Researcher: How does a minibinder grip a site that mixes greasy side chains with acidic ones? The target is a DUF1795 domain-containing protein from a Planctomycetaceae bacterium.

Target sequence: MASRYKKHGISFAYPERWDLAENLEPDQVTISLSSPGTSFLTICLFQDRPDPAEVAEATLEAFRDEYTELDIYPVKAKVGRRPAVAWDLEFFCLELTNSARIRAFRAPRFTCLVLFQGTDQEFEKTEETFRKIARSIRCRGTAHDLPESDETDSDDEEEDIAGDVADDTDD

Starting binder: MRYKRRLRRLLRRSGFSEEEIDEIVERISFKQFLKFVALILVPSARGGSPSSVFDAFKNIFLR

Here is the predicted structure of the unmutated complex.
């Protein structure tokens, strides 16, 4: 089952079993999703709309300062339908391999940073969940809300939590 | 615990008080440690105050 978030000019779908939390500051909104395991996804909305490349590089630099064995891969990626500045990271933490995904893009009302991370063992299970969450992200323009018709351009988003839960083990 | 010692060093370097460090380290599991470290590393338009990050951590991980 999936839950929906729709506040602060952003909307997205996410797994019901993931915990969502918000932190609100005058010029920044942070939304975090925690899996039951080691994966988590953080969305930061910067109201002063900084350059997405600068936000992504600041995040990358912070990871470099913390992790001495960090592998960095520039990639092409979108969040929702917007091209994003994108880095894929791999690093060791306490003898476990971790993966992270940095995505940043500018939207009409804010610059958005998305960070997804988890240990590699769980990441193979949750990376598809990340991609589905990221694809579902929609950002509104000015203060006008869209009619509540649910983004008719979406593919099928029926609560699909991972539509892959159809008990299909022969995949 | 190796992650708790590493977490204490990171928190001191980030400007947390010893009271905040003790509270965080006592409550945090390894899974939560990974999430918290990444939260500290995310840039903040407000200058990255340690108190604000700790409040966000409590809201996110200690519900």
């Amino acid at each position: 089952m999936a839950s929906r978030y729709k506040k602060h000019g952003i909307s997205f779908a996410y797994p019901e079993r993931w915990d969502l939390a918000e932190n609100l500051e005058p010029d920044q909104v942070t939304i975090s999703l925690s899996s039951p395991g080691t994966s988590f996804l953080t969305i930061c909305l910067f109201q002063d709309r900084p350059d997405p490349a600068e936000v992504a590089e600041a995040t990358l630099e912070a990871f470099r300062d913390e992790y001495t064995e960090l592998d960095i891969y520039p990639v092409k990626a979108k969040v929702g339908r917007r091209p994003a500045v994108a880095w894929d990271l791999e690093f060791f933490c306490l003898e476990l391999t971790n993966s992270a995904r940095i995505r940043a893009f500018r939207a009409p009302r804010f610059t958005c940073l998305v960070l997804f991370q988890g240990t590699d063992q769980e990441f193979e299970k949750t990376e598809e969940t990340f991609r589905k969450i990221a694809r579902s992200i929609r950002c509104r323009g000015t203060a006008h809300d869209l009619p509540e018709s649910d983004e008719t351009d979406s593919d099928d988003e029926e609560e699909d939590i991972a539509g892959d839960v159809a008990d299909d083990t022969d995949d | 615990m190796r992650y708790k010692r590493r977490l204490r060093r990171l928190l001191r370097r980030s400007g947390f008080s010893e009271e905040e460090i003790d509270e965080i380290v006592e409550r945090i599991s390894f899974k939560q440690f990974l999430k918290f470290v990444a939260l500290i590393l995310v840039p903040s338009a407000r200058g990255g105050s340690p108190s604000s990050v700790f409040d966000a951590f409590k809201n996110i991980f200690l519900r």

Modeller: It has to cover the nonpolar surface without stranding polar groups away from water. Every structure and outcome here is a prediction, with no measured affinity behind it.

Researcher: Should Leu10Asn + Ala38Tyr in the binder be avoided?

Modeller: Yes, predicted binding drops. Leu10 lies against target Glu66, and Ala38, in the binder's third helix, against target Phe40. Tyrosine may crowd that spot, but the mutant has no reliable pose, and either mutation could be responsible.

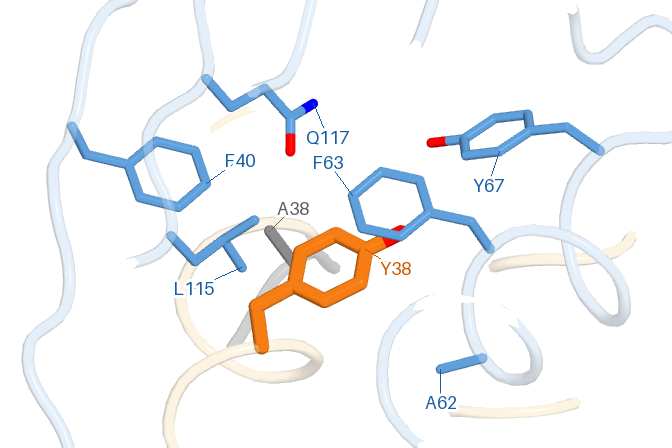
Ala38Tyr near target Phe40, with the old side chain gray, the new one orange and target residues blue. Throughout, dashed lines are the polar contacts of just the one model drawn; the text follows the consensus of the predictions, so the two can differ.

Researcher: What does Leu34Trp + Val37Tyr do to affinity?

Modeller: It lowers predicted affinity. In the third helix, Leu34 contacts target Thr38 and Cys93, while Val37 grazes target Glu66 and Tyr67. The added bulk may not fit, though the pose is too uncertain to tell.

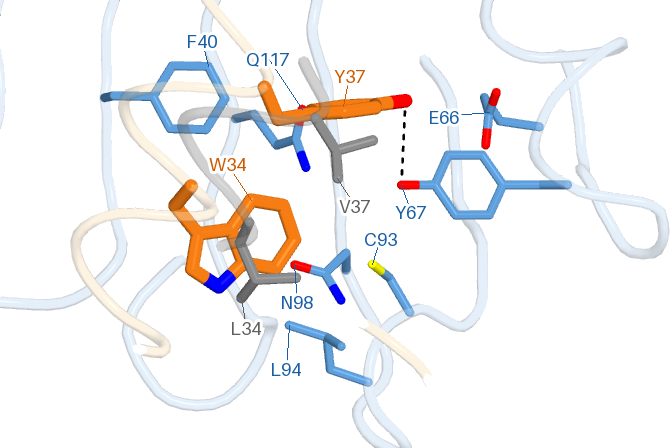
Leu34Trp + Val37Tyr near target Tyr67 and Cys93.

Researcher: Does Leu41Arg + Asn59Gln loosen the binder's hold?

Modeller: Yes, the modelled hold is reduced, again without a trustworthy pose. Asn59, in the fourth helix, only brushes the target. Leu41 rests on the target's helical Ala62, Phe63 and Glu66, where burying a charge could be costly.

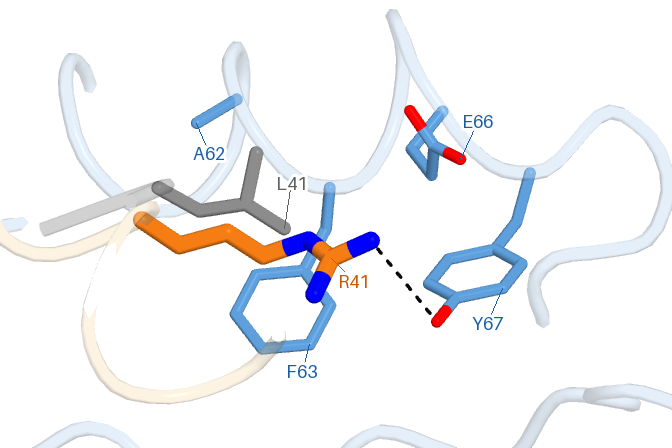
Leu41Arg beside target Ala62, Phe63 and Glu66.

Researcher: Is binding stronger or weaker with Gly48Lys + Ile60Leu?

Modeller: Much stronger, by prediction. In a binder loop, Gly48 has no lasting contact, whereas Lys48 forms salt bridges with target Glu25 and Asp27. Ile60 touches target Ala21 and Ser32; Leu60 spreads over Glu22, Asn23 and Thr30 to Ser32, making a backbone hydrogen bond with Ser32. Charge pairing and packing may both help. This becomes the best design so far.

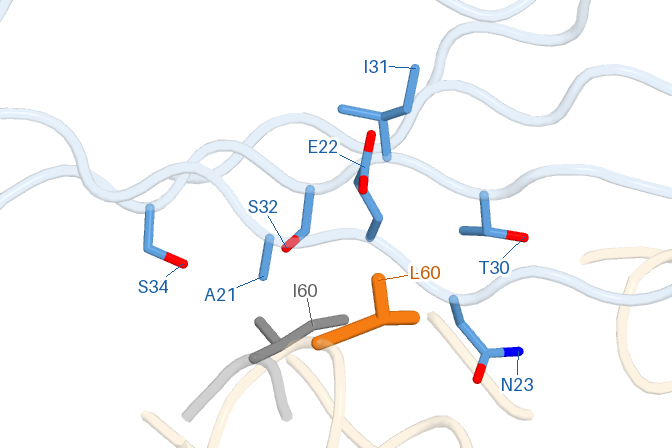
Ile60Leu among target Glu22, Asn23, Thr30 and Ser32.

Researcher: Can I add Ser44Lys + Leu60Val without losing binding?

Modeller: No, binding is expected to drop. Ser44 skims the target, and Lys44 finds no steady partner. Val60 touches only target Ala21, giving up leucine's contacts and hydrogen bond. Shorter reach may be the cause, though the mutations aren't separated.

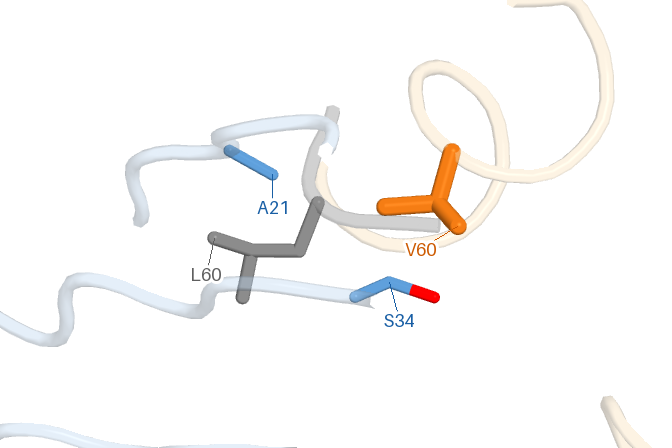
Leu60Val near target Ala21 and Ser34, with the old binder laid onto the new pose.

Researcher: What's the verdict on Lys31Glu + Leu34Phe?

Modeller: Favourable: predicted binding improves. Glu31 keeps lysine's contact with target Gly37 but loses Thr38 and a hydrogen bond to the Pro36 backbone. Leu34, by now only loosely in contact, gives way to a ring that settles against target Cys93 and Asn98. Better filling is plausible, but the credit belongs to the pair, and both carry forward.

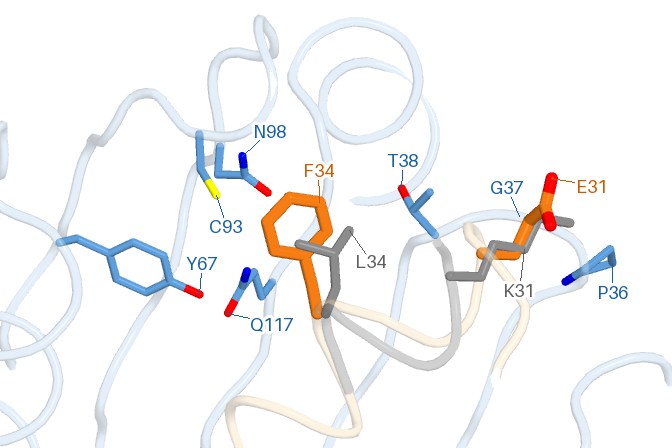
Lys31Glu + Leu34Phe near target Gly37, Cys93 and Asn98.

Researcher: Should I steer clear of Leu41Gln + Ala56Trp?

Modeller: Yes, computed binding falls sharply against the best design so far. Gln41 still meets target Ala62 and Phe63 but loses Glu66. Trp56 adds target Thr30 to alanine's contact with Asn23, while binder Asn59 loses its hydrogen bond to Asn23. Either a polar amide on a greasy patch or an oversized ring could explain it.

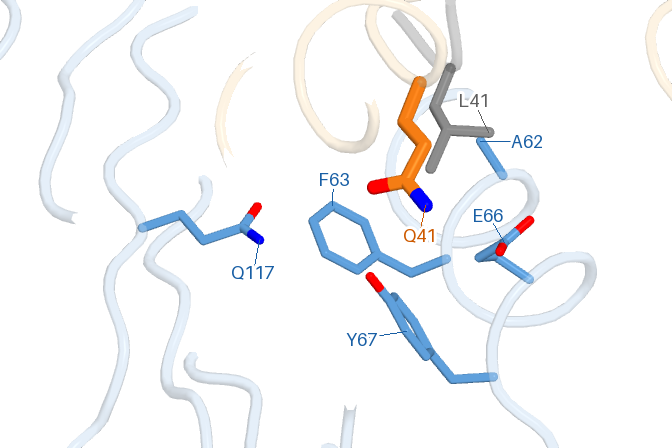
Leu41Gln beside target Ala62, Phe63 and Glu66.

Researcher: How does Phe34Tyr + Val42Tyr affect affinity?

Modeller: It greatly lowers predicted affinity. Tyr34 hydrogen-bonds to the target's Cys93 backbone but leaves Asn98. Tyr42 swaps valine's contact with target Leu113 for Thr42 and Leu115. Binder Lys35 also loses its hydrogen bonds to target Ser32 and Ser34, so the larger side chains may be disturbing the helix's fit.

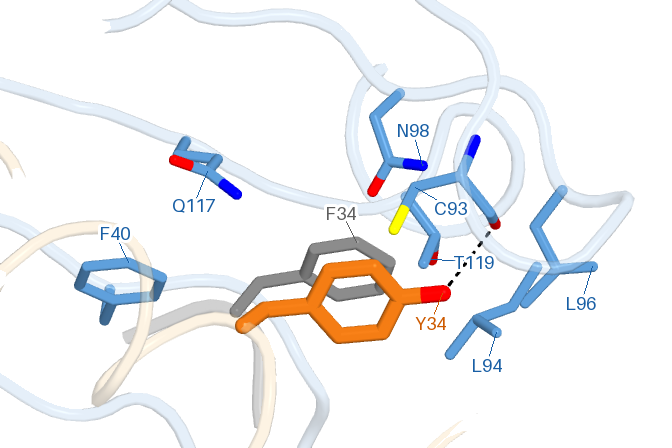
Phe34Tyr near target Cys93 and Asn98.

Researcher: Does Asn59Leu weaken the hold?

Modeller: Yes, the predicted hold is weaker. In the best design so far, Asn59 lies against target Asn23 and hydrogen-bonds to it. Leucine's side chain cannot make that bond and keeps no stable contact, which suggests the amide pairing is useful.

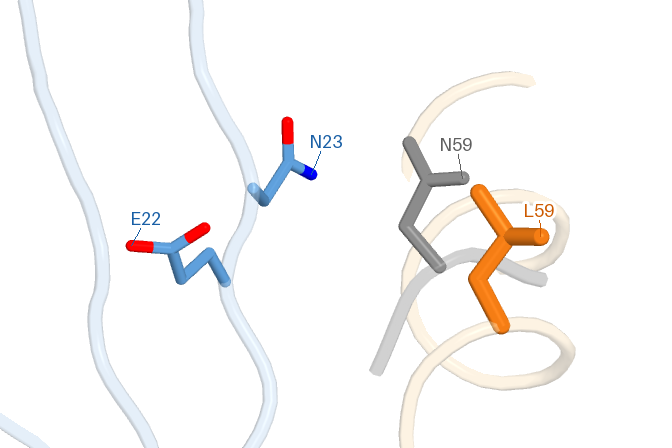
Asn59Leu near target Glu22 and Asn23.

Researcher: Stronger or weaker with Arg63Gly?

Modeller: Neither; predicted binding is about equal, so arginine stays. At the binder's tip, it forms a salt bridge with target Asp19, hydrogen-bonds to the Leu20 backbone and touches Ala21. Glycine gives all that up. Perhaps water competes well for these contacts at a flexible chain end.

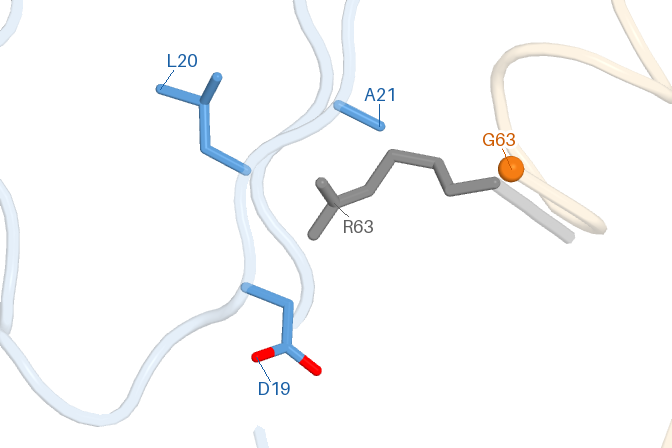
Arg63Gly near target Asp19, Leu20 and Ala21.

Researcher: Can I order Phe34Tyr alone without worrying about binding?

Modeller: No, expect a large drop. Tyrosine keeps target Cys93 and Asn98, adds Phe40 and Gln117, and even hydrogen-bonds to Asn98. Yet binder Lys35 again loses its bonds to target Ser32 and Ser34. The hydroxyl is the only chemical difference; it may cost too much to bury, or shift the helix.

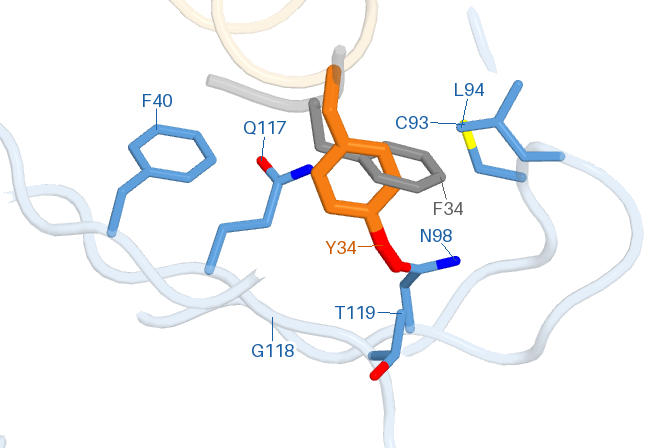
Phe34Tyr among target Phe40, Cys93, Asn98 and Gln117.

Researcher: And the verdict on Phe34Tyr + Leu41Phe?

Modeller: Unfavourable, with far weaker predicted binding. No dependable pose shows what replaces the contacts of Phe34 with target Cys93 and Asn98, or of Leu41 with the target helix. Tyr34 is damaging alone, so this says little about Phe41.

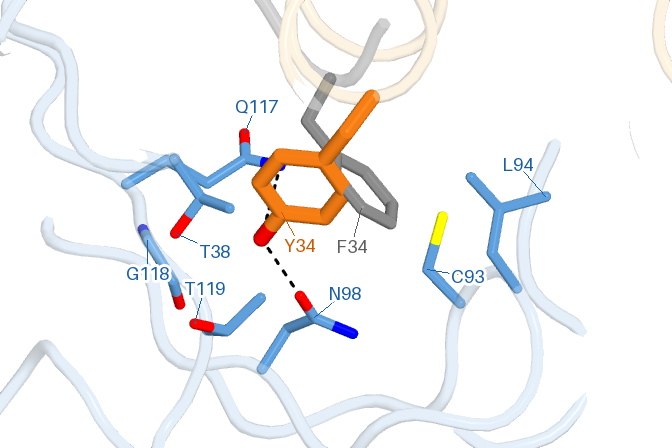
Phe34Tyr near target Cys93, Asn98 and Gln117.

Researcher: Should Pro43Leu be avoided?

Modeller: No, it boosts predicted binding and joins the best design so far. Pro43 sits against target Ala58 and Thr59, whereas Leu43 only grazes target Gln28, so the contacts don't explain the gain. Replacing proline restores a backbone NH, which might let the third helix settle better.

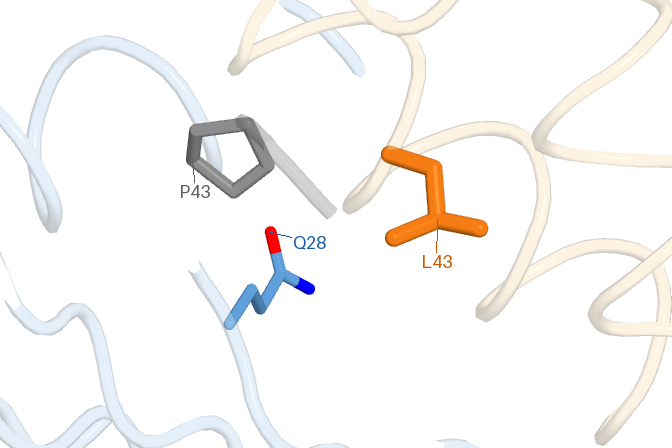
Pro43Leu near target Gln28, with the old binder laid onto the new pose.

Researcher: What does Ser52Lys do to affinity?

Modeller: Nothing meaningful in the prediction, so serine stays. From the fourth helix, both side chains merely brush target Glu25. A nearby opposite charge evidently doesn't guarantee a salt bridge.

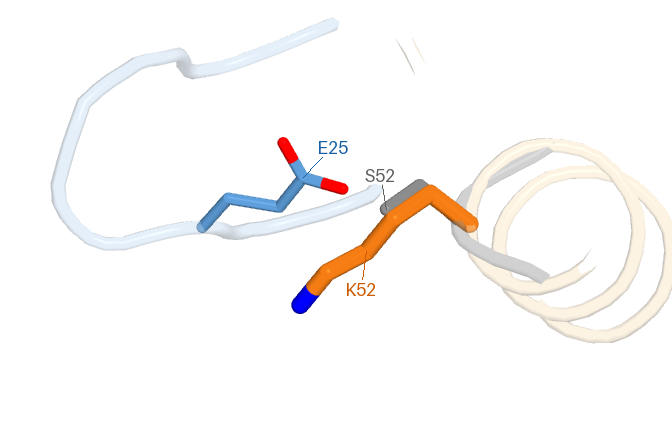
Ser52Lys near target Glu25.

Researcher: Does Arg6Tyr reduce the binder's grip?

Modeller: No, the modelled grip is about the same, and arginine is kept. In the first helix, Arg6 touches target Cys93 and holds Glu66 through a salt bridge and a bond to its backbone. Tyr6 hydrogen-bonds to Glu66 and lies against it, Cys93 and Leu94. That packing may offset the lost charge pair.

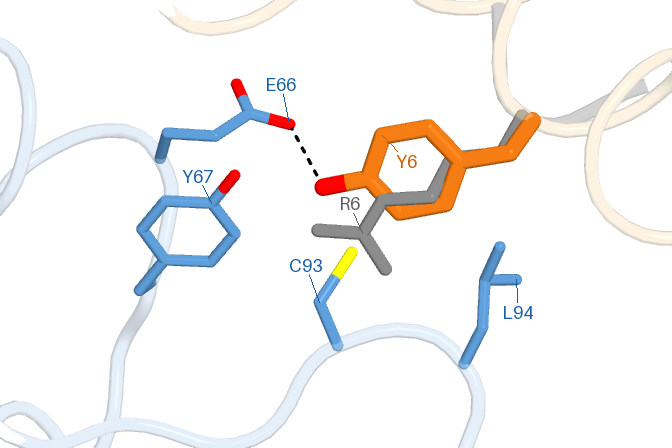
Arg6Tyr beside target Glu66, Cys93 and Leu94.

Researcher: Is Arg13Lys stronger or weaker?

Modeller: About equal, as computed, so Arg13 remains. Either side chain reaches from the first helix to form a salt bridge with target Glu66, suggesting that either positive group serves.

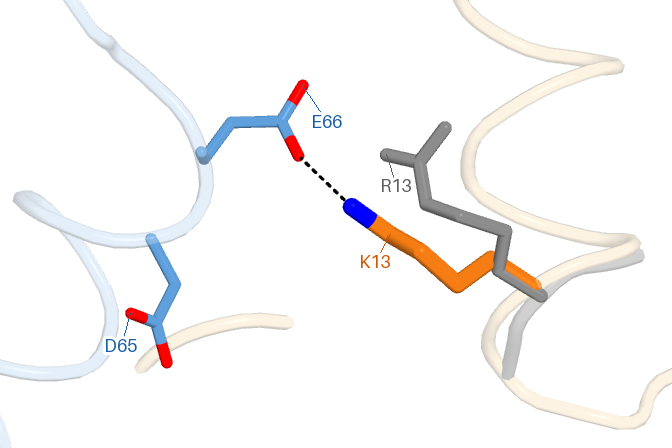
Arg13Lys near target Asp65 and Glu66.

Researcher: Which design comes out best overall?

Modeller: The one carrying Lys31Glu + Leu34Phe + Pro43Leu + Gly48Lys + Ile60Leu. It is predicted to bind far better than the start, with a confidently modelled interface.

Final binder: MRYKRRLRRLLRRSGFSEEEIDEIVERISFEQFFKFVALILVLSARGKSPSSVFDAFKNLFLR

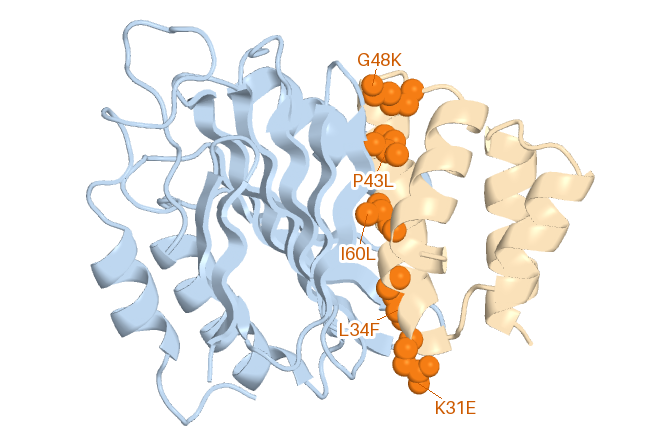
The whole final complex, with the target pale blue, the binder pale orange and side chains that differ from the start as orange spheres.

Researcher: So what does this target want from a binder?

Modeller: The predictions favour a largely nonpolar face on the third helix. Binder Phe30, Phe33 and Phe34 cover the target's Cys93, Leu94 and Leu96, Ala38 meets target Phe40, Leu41 meets target Ala62 and Phe63, and Val42 meets target Leu113. Leucine beats proline at 43. Along the target's strands, they favour Asn59 paired with target Asn23, Leu60 beside it, and Lys35 bonded to target Ser32 and Ser34.

Positive side chains meet the target's acids: Lys48 at Glu25 and Asp27, Arg46 at Asp48, and arginine or lysine at binder position 13 for Glu66. Binder positions 6, 52 and 63 tolerate the changes tried.

The clearest things to avoid are tyrosine at 34 and leucine at 59. Polar residues at 41, valine at 60 and bulky rings at 37, 38, 42 or 56 also look unfavourable, though that evidence comes only from paired mutations.